# A nanobody and its interface with a helix-turn-helix regulator

The starting design is a 123-residue nanobody that sits against a helix-turn-helix transcriptional regulator from Cystobacterineae, using its three complementarity-determining loops (CDRs) and part of its framework.

Target sequence: MSGLRRRILVGPTSRNIAESWKAPRAAVLRPIQESFFEQRALELTYRANDVRTVRVVEPHYLLLSWPAWFLLVWDHLRGAVRMLRVDRIESARLTGSTFRVRSSESMLATLGDVFAAL

Starting nanobody: QVQLVESGGGLAKPGGSLRLSCVATGTIYSIRFMGWYRQAPGKDRELVAEISNAGRANYADSVKGRFTISRDDAKNAVYLQMSDLKSEDTAVYYCNIESLSLRLGRIHQYDYWGQGTRVTVSS

A model of the two together, with the target as the first chain:
Amino acid sequence: MSGLRRRILVGPTSRNIAESWKAPRAAVLRPIQESFFEQRALELTYRANDVRTVRVVEPHYLLLSWPAWFLLVWDHLRGAVRMLRVDRIESARLTGSTFRVRSSESMLATLGDVFAAL
Amino acid sequence: QVQLVESGGGLAKPGGSLRLSCVATGTIYSIRFMGWYRQAPGKDRELVAEISNAGRANYADSVKGRFTISRDDAKNAVYLQMSDLKSEDTAVYYCNIESLSLRLGRIHQYDYWGQGTRVTVSS
């Protein structure tokens, strides 16, 4: 399969005027990388606005949008495409479920026409 | 500054009904999902229901057929009609809004959460 080179997208710059960001920790990155490249679903803890949720996702694409890294994911339990900031992932572990990569065009189109042109 | 204002919680008897409301103050661009989560004492916050900007609703198995989510985009409001309430529905219910937009050449992704409204179901 030649999908690996097409799994990384480069987007516009992210909101960074007054915001801080941190590089993801290695302990969080390793299971994300394994999920991404082995095409295995990932269980993760995601923190936004001091609210922590557990999500089970399929990470299809990595979107590099300076300074942020986003995962373009399929949330299999909720049937929805989401963009998750990698720096908001507190912990992650692989699951036994596998997935096939969806096209970036189809996933980006669900986010809106502006995103489909990326 | 966006704030989510929840209302409609309270005490109900088993088999009863409550309607939760959540209204956003301020401007939220490009809302993708509105939803309700709940958290019982000693448990993690769990998804109850969410509704997409296309109107597709998704429900936790434990509430299917008893709860109905709806949204009013003109008011940036989301509602949860709860029917046939059970004691296991006792929890603090939190409103959630997820937005995603591309503005001024930048990606803006936000998750907004309310402060919660308590629902107690007891005989």
């Amino acid at each position: 399969m030649s999908g690996l080179r097409r799994r990384i997208l480069v987007g516009p710059t992210s909101r960074n005027i007054a915001e801080s960001w941190k590089a993801p920790r290695a302990a969080v990155l390793r299971p994300i990388q394994e999920s991404f490249f082995e095409q295995r679903a990932l269980e993760l803890t995601y923190r936004a606005n001091d609210v922590r949720t557990v999500r089970v996702v399929e990470p299809h694409y990595l979107l590099l949008s300076w300074p942020a890294w986003f995962l373009l994911v399929w949330d299999h339990l909720r049937g929805a495409v989401r963009m998750l900031r990698v720096d908001r992932i507190e912990s992650a572990r692989l699951t036994g479920s596998t997935f096939r990569v969806r096209s970036s065009e189809s996933m980006l189109a669900t986010l809106g026409d502006v995103f489909a042109a990326l | 500054q966006v704030q989510l204002v929840e209302s409609g919680g309270g005490l109900a008897k088993p088999g009863g009904s409550l309607r939760l409301s959540c209204v956003a103050t301020g401007t939220i661009y490009s809302i993708r999902f509105m939803g309700w989560y709940r958290q019982a004492p000693g448990k993690d916050r769990e998804l109850v229901a969410e509704i997409s900007n296309a109107g597709r609703a998704n429900y936790a198995d434990s509430v299917k057929g008893r709860f109905t989510i709806s949204r009013d985009d003109a008011k940036n409001a989301v509602y949860l009609q709860m029917s046939d309430l059970k004691s296991e529905d006792t929890a603090v219910y939190y409103c959630n809004i997820e937005s995603l937009s591309l503005r001024l050449g930048r990606i803006h992704q936000y998750d907004y959460w309310g402060q919660g409204t308590r629902v107690t179901v007891s005989s």

All structures and binding changes described here are computed predictions, and none is confirmed by measurement. Numbering runs sequentially along each chain, without an antibody scheme, and residues belong to the binder unless marked as the target's.

CDR3 lays Leu100, Leu102 and Ile107 across a hydrophobic patch that includes target Phe70, Met83 and Phe115. Glu50 and Glu98 form salt bridges with target Arg82, while Tyr37, Leu47 and Asn58 gather around target Arg78. In CDR1, Arg32 hydrogen-bonds to the target's backbone.

## CDR2 and the hydrophobic patch

The first variant is p.Asn58Tyr/p.Gln109Leu. Asn58 in CDR2 rests against target Arg78, and Gln109 in CDR3 hydrogen-bonds to target Arg88. If the binder takes on this pair, its engagement with the target is predicted to be enhanced, so the variant becomes the current lead. Tyr58 reaches target Leu77 as well as Arg78. Leu109 meets target Phe70, Met83 and Leu84, and its backbone bonds to target Arg88. Both substitutions plausibly bury more nonpolar surface, though their contributions cannot be separated.

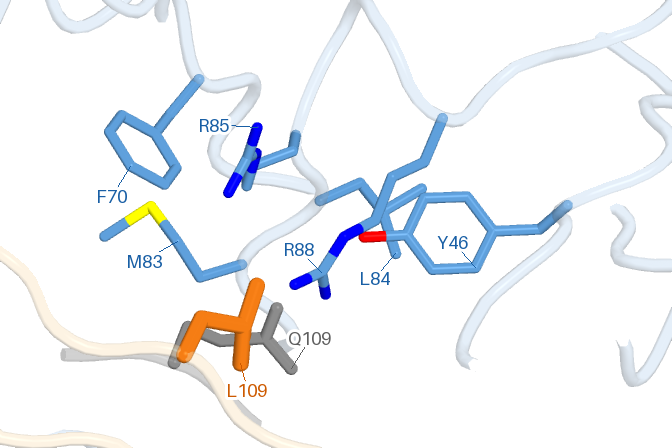
The p.Gln109Leu site, with the old side chain gray, the new one orange and target residues, including Phe70, Met83 and Arg88, blue. Only one of the repeated predictions is pictured each time, with dashes for its possible hydrogen bonds; a bond that most other predictions lack is treated as absent in the text.

In p.Gly105Arg/p.Ile107Pro, both sites lie in CDR3. Gly105 grazes target Pro12 and Thr13, while Ile107 nestles against target Leu63, Phe70 and Phe115. In predicted binding, this is a large step backward from the current lead. Arg105 contacts target Pro12, but Pro107 misses target Phe115 and Leu109 loses its backbone bond. Removing a flexible glycine while adding a rigid proline may distort the loop.

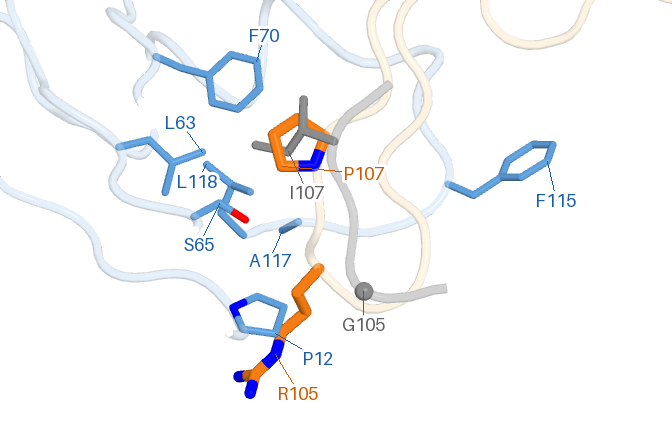
The p.Gly105Arg/p.Ile107Pro sites beside target Pro12, Leu63, Phe70 and Phe115.

## CDR1 and the surface around target Arg78

Next comes p.Phe33Trp/p.Arg56Lys. Phe33 in CDR1 lies on target Ala80 and Arg82, and Arg56 in CDR2 just brushes target Gly79. The predicted outcome is a binder on par with the current lead, which stays in place. The larger Trp33 adds target Arg78, and Lys56 settles against target Gly79. However, Tyr37 and Leu47 release that arginine, so gains and losses may cancel.

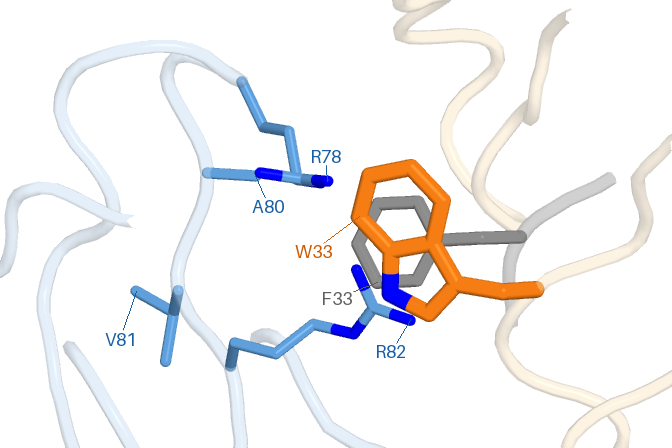
The p.Phe33Trp site with target Arg78, Ala80, Val81 and Arg82.

The variant p.Phe33Trp/p.Arg56Lys/p.Leu102Asn repeats that pair and also replaces a CDR3 leucine that touches target Pro12, Val114 and Phe115. With these substitutions, the modelled complex weakens relative to the current lead. Asn102 retains only target Val114, hydrogen-bonding to its backbone. Since the pair alone is neutral, p.Leu102Asn appears costly in this setting, perhaps because it gives up nonpolar contact.

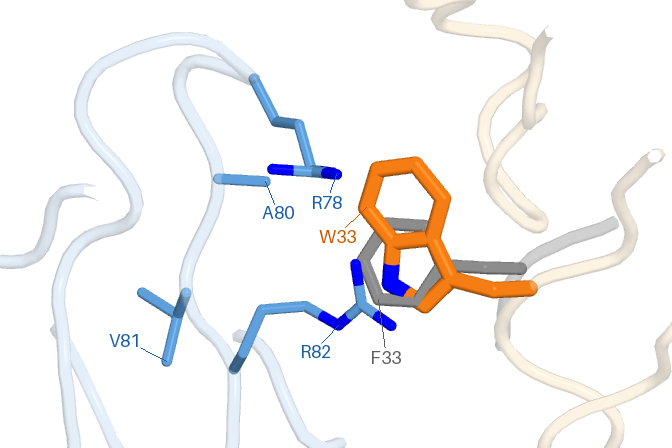
The p.Phe33Trp site in this variant, beside target Arg78, Ala80 and Arg82.

In p.Arg32Gln/p.Phe33Trp/p.Leu104Gly, the tryptophan has different partners. Arg32 bonds to the backbone of target Val81 and Thr110 and leans on target Leu111, while Leu104 in CDR3 has no consistent contact. This variant is expected to bind about as well as the current lead and is not kept. Gln32 bonds to the backbone of target Leu111, possibly compensating for the arginine's bonds. Trp33 again gains target Arg78 as Tyr37 and Leu47 lose it.

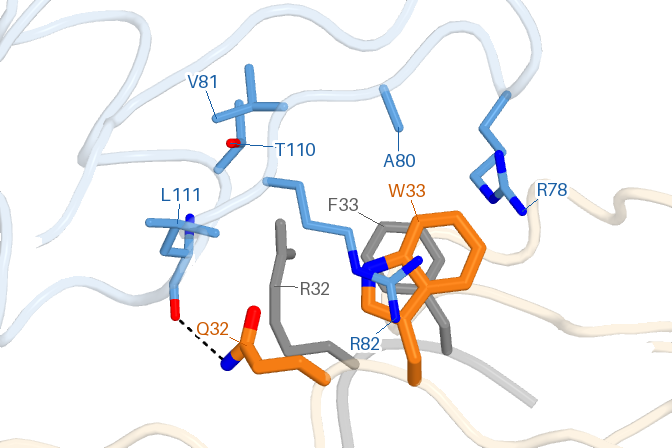
The p.Arg32Gln/p.Phe33Trp sites with target Arg78, Arg82, Thr110 and Leu111.

## Position 32 and the neighbouring loops

The pair p.Arg32Ser/p.Ile107Tyr replaces the same backbone-binding arginine and the isoleucine that sits on target Leu63, Phe70 and Phe115. If the binder takes on both, its predicted engagement is severely impaired. The binder shifts, Ser32 scarcely reaches target Leu111, and Tyr107 lies against target Gly11, Pro12 and Leu63, away from the two phenylalanines. Either the shortened side chain or the bulky ring could be responsible.

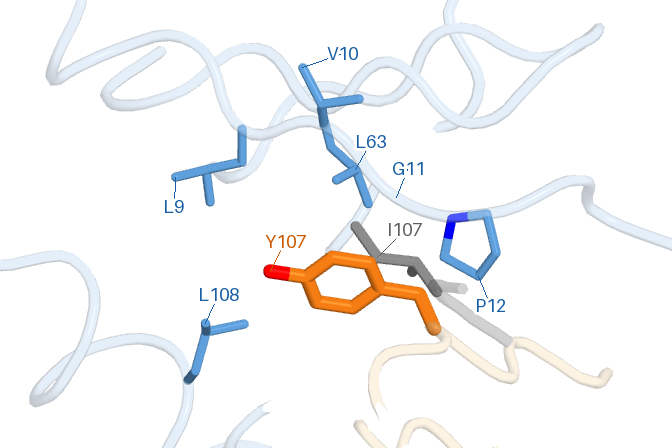
The p.Ile107Tyr site near target Gly11, Pro12 and Leu63, with the old binder laid onto the new pose.

With p.Arg32Ile/p.Arg106Asn/p.Asp111Asn, two CDR3 residues change alongside Arg32. Arg106 touches target Ser14. Asp111 touches target Ala48, bonds through its backbone to target Asn49 and forms a salt bridge with target Arg88. In computed binding, this is a step backward from the current lead. Asn106 gains bonds to the backbone of target Arg15 and Asn16, but Ile32 makes no hydrogen bonds and Asn111 keeps only target Ala48. The lost polar interactions probably outweigh the new ones.

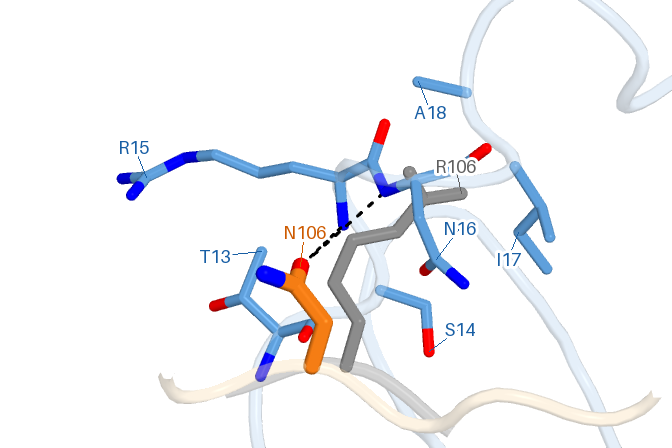
The p.Arg106Asn site beside target Ser14, Arg15 and Asn16.

The variant p.Arg32Ala/p.Glu50Lys/p.Arg106His changes those two arginines again, along with Glu50 in CDR2, which pairs with target Arg78 and Arg82. The prediction is a binder far looser than the current lead. No reliable binding arrangement emerges, so new contacts cannot be described. Repulsion between Lys50 and the target's arginines is a reasonable suspect, although this substitution is not tested alone.

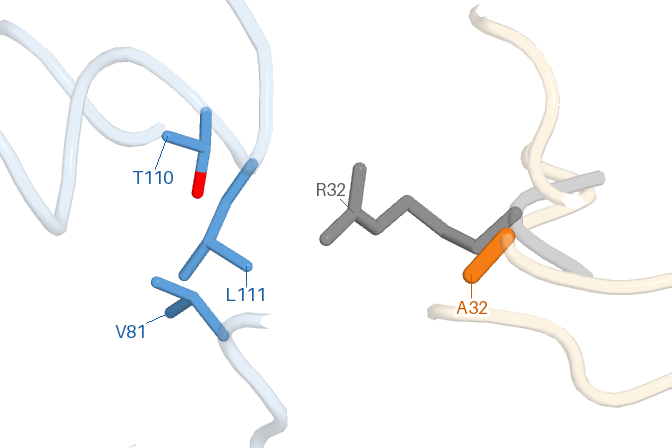
The p.Arg32Ala site near target Val81, Thr110 and Leu111, with the variant laid onto the earlier design's pose.

The combination p.Arg32Gln/p.Phe33Trp/p.Arg56Lys revisits Arg32 on the target backbone, Phe33 on target Ala80 and Arg82, and Arg56 near target Gly79. Owing to these substitutions, the modelled complex strengthens, and this becomes the current lead. The pose shifts: Gln32 bonds to the backbone of target Leu111, Asn53 to that of target Thr110, and Trp33 spans target Arg78, Ala80 and Arg82.

Only p.Arg32Gln distinguishes this variant from the neutral p.Phe33Trp/p.Arg56Lys. Yet glutamine brings no gain alongside Trp33 and Gly104, so its benefit seems to depend on the combination.

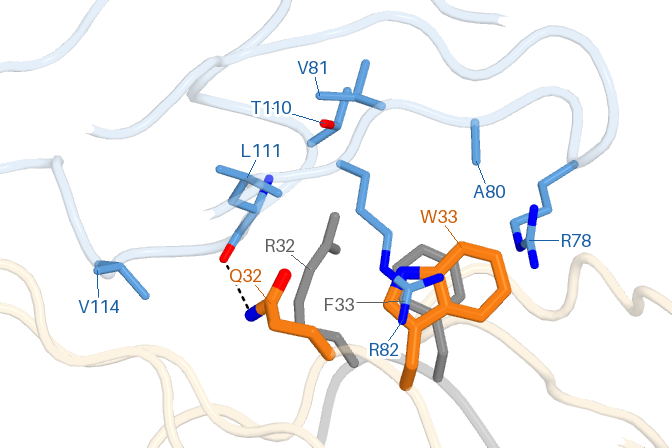
The p.Arg32Gln/p.Phe33Trp sites among target Arg78, Arg82, Thr110, Leu111 and Val114.

## CDR3 beside target Val114 and Phe115

The variant p.Ser101Thr/p.Leu102Asn/p.Leu104Gly alters the middle of CDR3. Leu102 now rests on target Phe115 and Leu118, while Ser101 skims target Val114 and Leu104 skims target Pro12. It is predicted to be as effective a binder as the current lead, which is retained. Asn102 touches target Val114 and Phe115 and bonds to the former's backbone, which may offset the loss of leucine.

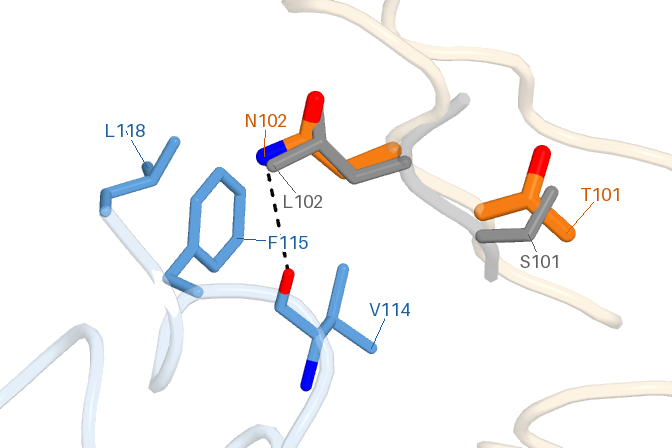
The p.Ser101Thr/p.Leu102Asn sites with target Val114, Phe115 and Leu118.

In p.Leu102Asn/p.Leu104Gly, the same two leucines change while Ser101 remains. If the binder takes on this pair, its engagement is expected to be preserved, and the current lead stands. Asn102 contacts only target Val114, again with a hydrogen bond. Those same contacts accompany a predicted loss in the earlier background, so they alone do not explain the outcome.

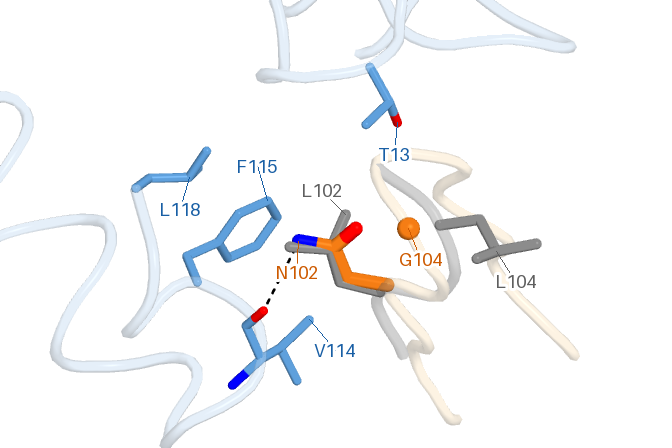
The p.Leu102Asn/p.Leu104Gly sites with target Thr13, Val114, Phe115 and Leu118.

Larger side chains arrive with p.Ser101Met/p.Arg106Trp/p.Ile107Tyr. Ser101 and Arg106 make only glancing contacts, whereas Ile107 touches target Leu63, Ser65, Phe70 and Phe115. In predicted binding, this is neither a gain nor a loss, and it is not adopted. Met101 reaches target Phe115, Trp106 spreads over a surface including target Pro12 and Leu63, and Tyr107 meets target Leu63 and Met83. Tyrosine is therefore tolerated here, perhaps because its neighbours cover surface that isoleucine vacates.

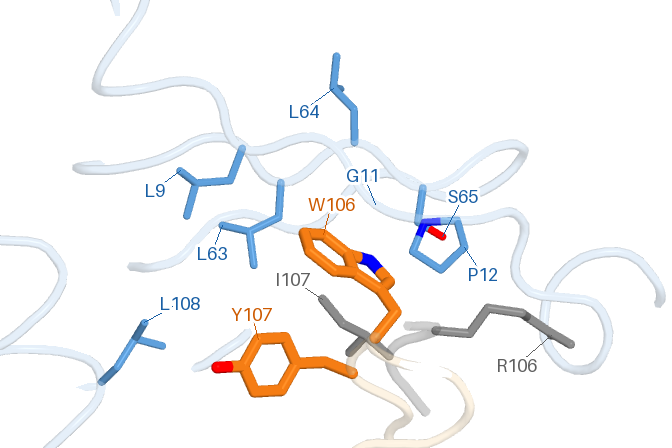
The p.Arg106Trp/p.Ile107Tyr sites near target Gly11, Pro12, Leu63 and Ser65.

The pair p.Glu98Tyr/p.Ile107Gln replaces that isoleucine and the CDR3 glutamate that forms a salt bridge with target Arg82. The computed outcome is much looser binding than the current lead's, with no trustworthy placement on the target. Removing a charge partner and putting a polar amide on the hydrophobic patch could each contribute.

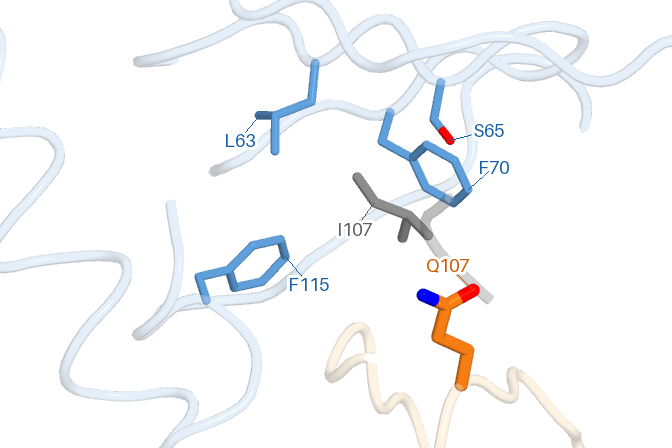
The p.Ile107Gln site near target Leu63, Ser65, Phe70 and Phe115, with the variant laid onto the earlier design's pose.

Next, p.Ser101Thr/p.Leu102Asn changes the serine near target Val114 and the leucine on target Phe115 and Leu118. The modelled complex holds about as well as before, leaving the current lead unchanged. Thr101 remains peripheral, Asn102 bonds to the backbone of target Val114, and the Gly105 backbone bonds to target Ser65. Polar contacts again seem to balance lost packing.

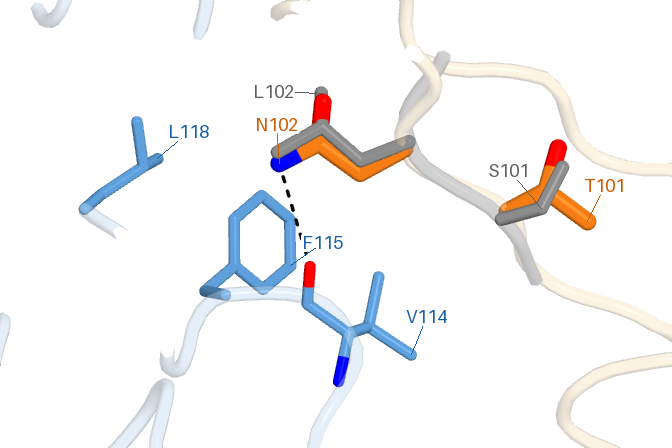
The p.Ser101Thr/p.Leu102Asn sites in this variant, beside target Val114, Phe115 and Leu118.

## Aromatic contacts and the interface rim

The variant p.Trp33Ser/p.Leu109Ile/p.Asp111Thr alters three contact points. Trp33 covers target Arg78, Ala80 and Arg82, Leu109 touches target Phe70 and Arg85, and Asp111 pairs with target Arg88. It is predicted to be a weaker binder than the current lead. Ile109 keeps the leucine's partners, but Ser33 hardly reaches the target, and Thr111 trades the salt bridge for a hydrogen bond to target Asn49. The missing ring and charge are the likelier causes.

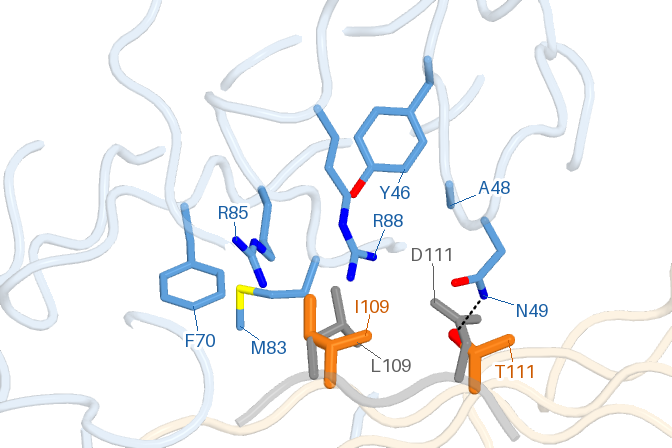
The p.Leu109Ile/p.Asp111Thr sites with target Asn49, Phe70, Arg85 and Arg88.

In p.Ser30Asp/p.Tyr58Arg, the CDR1 serine lightly touches target Leu111 and Val114, and the tyrosine lies on target Leu77 and Arg78. If the binder takes on these charges, its engagement is predicted to be greatly impaired. Asp30 finds no stable partner. Arg58 keeps the tyrosine's neighbours and bonds to the backbone of target Leu77, but the binder moves and Trp33 loses target Arg82. A positive charge beside target Arg78 may be unfavorable, though Asp30 could also contribute.

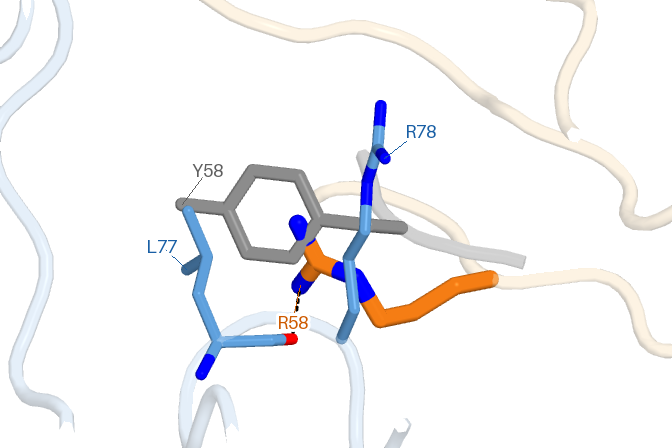
The p.Tyr58Arg site beside target Leu77 and Arg78.

The pair p.Ser101Thr/p.Leu104Gly changes residues that only graze target Val114 and Pro12, respectively. In predicted binding, it is neither ahead of nor behind the current lead, and it is not kept. Thr101 stays marginal and Gly104 makes no lasting contact, which suggests that neither side chain bears much of the interface.

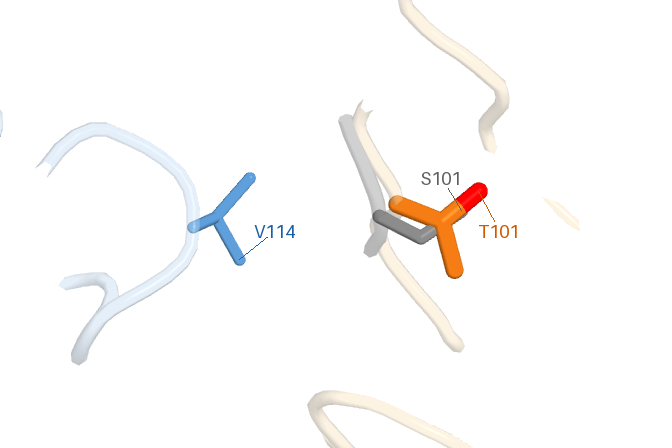
The p.Ser101Thr site beside target Val114.

## The interface as a whole

The best design is the lead established by p.Arg32Gln/p.Phe33Trp/p.Arg56Lys, which also carries p.Asn58Tyr/p.Gln109Leu. It is predicted to bind far better than the starting design, with moderate confidence in the modelled interface.

Final nanobody: QVQLVESGGGLAKPGGSLRLSCVATGTIYSIQWMGWYRQAPGKDRELVAEISNAGKAYYADSVKGRFTISRDDAKNAVYLQMSDLKSEDTAVYYCNIESLSLRLGRIHLYDYWGQGTRVTVSS

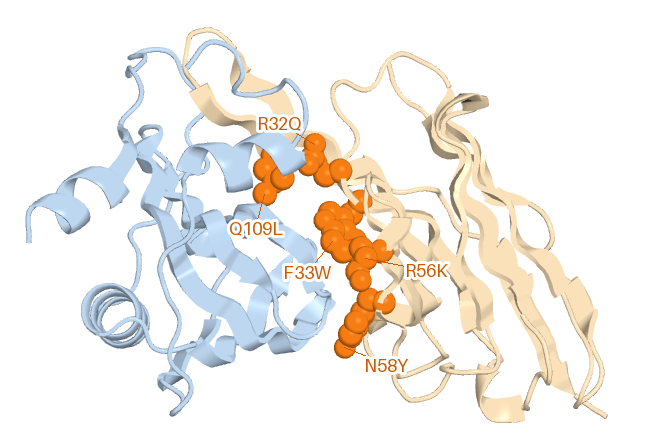
The whole final complex, with the target pale blue, the binder pale orange and side chains that differ from the start as orange spheres.

Around target Arg78 and Arg82, the predictions favor acidic side chains at binder positions 50 and 98, flanked by aromatic rings at 33 and 58. On the hydrophobic patch, they favor nonpolar residues such as Leu100, Ile107 and Leu109, with Asp111 nearby to pair with target Arg88. Position 32 appears to need a polar side chain long enough to reach the target backbone, with glutamine faring best alongside Trp33 and Lys56. Positions 101 and 104 tolerate the changes tried, whereas Asn102 and Tyr107 depend on their surroundings.

The predictions argue against positive charge at 50 or 58, loss of the acids at 98 or 111, small or nonpolar residues at 32, serine at 33, and proline or glutamine at 107. Each caution comes from variants with several substitutions, so each remains an inference about the individual position.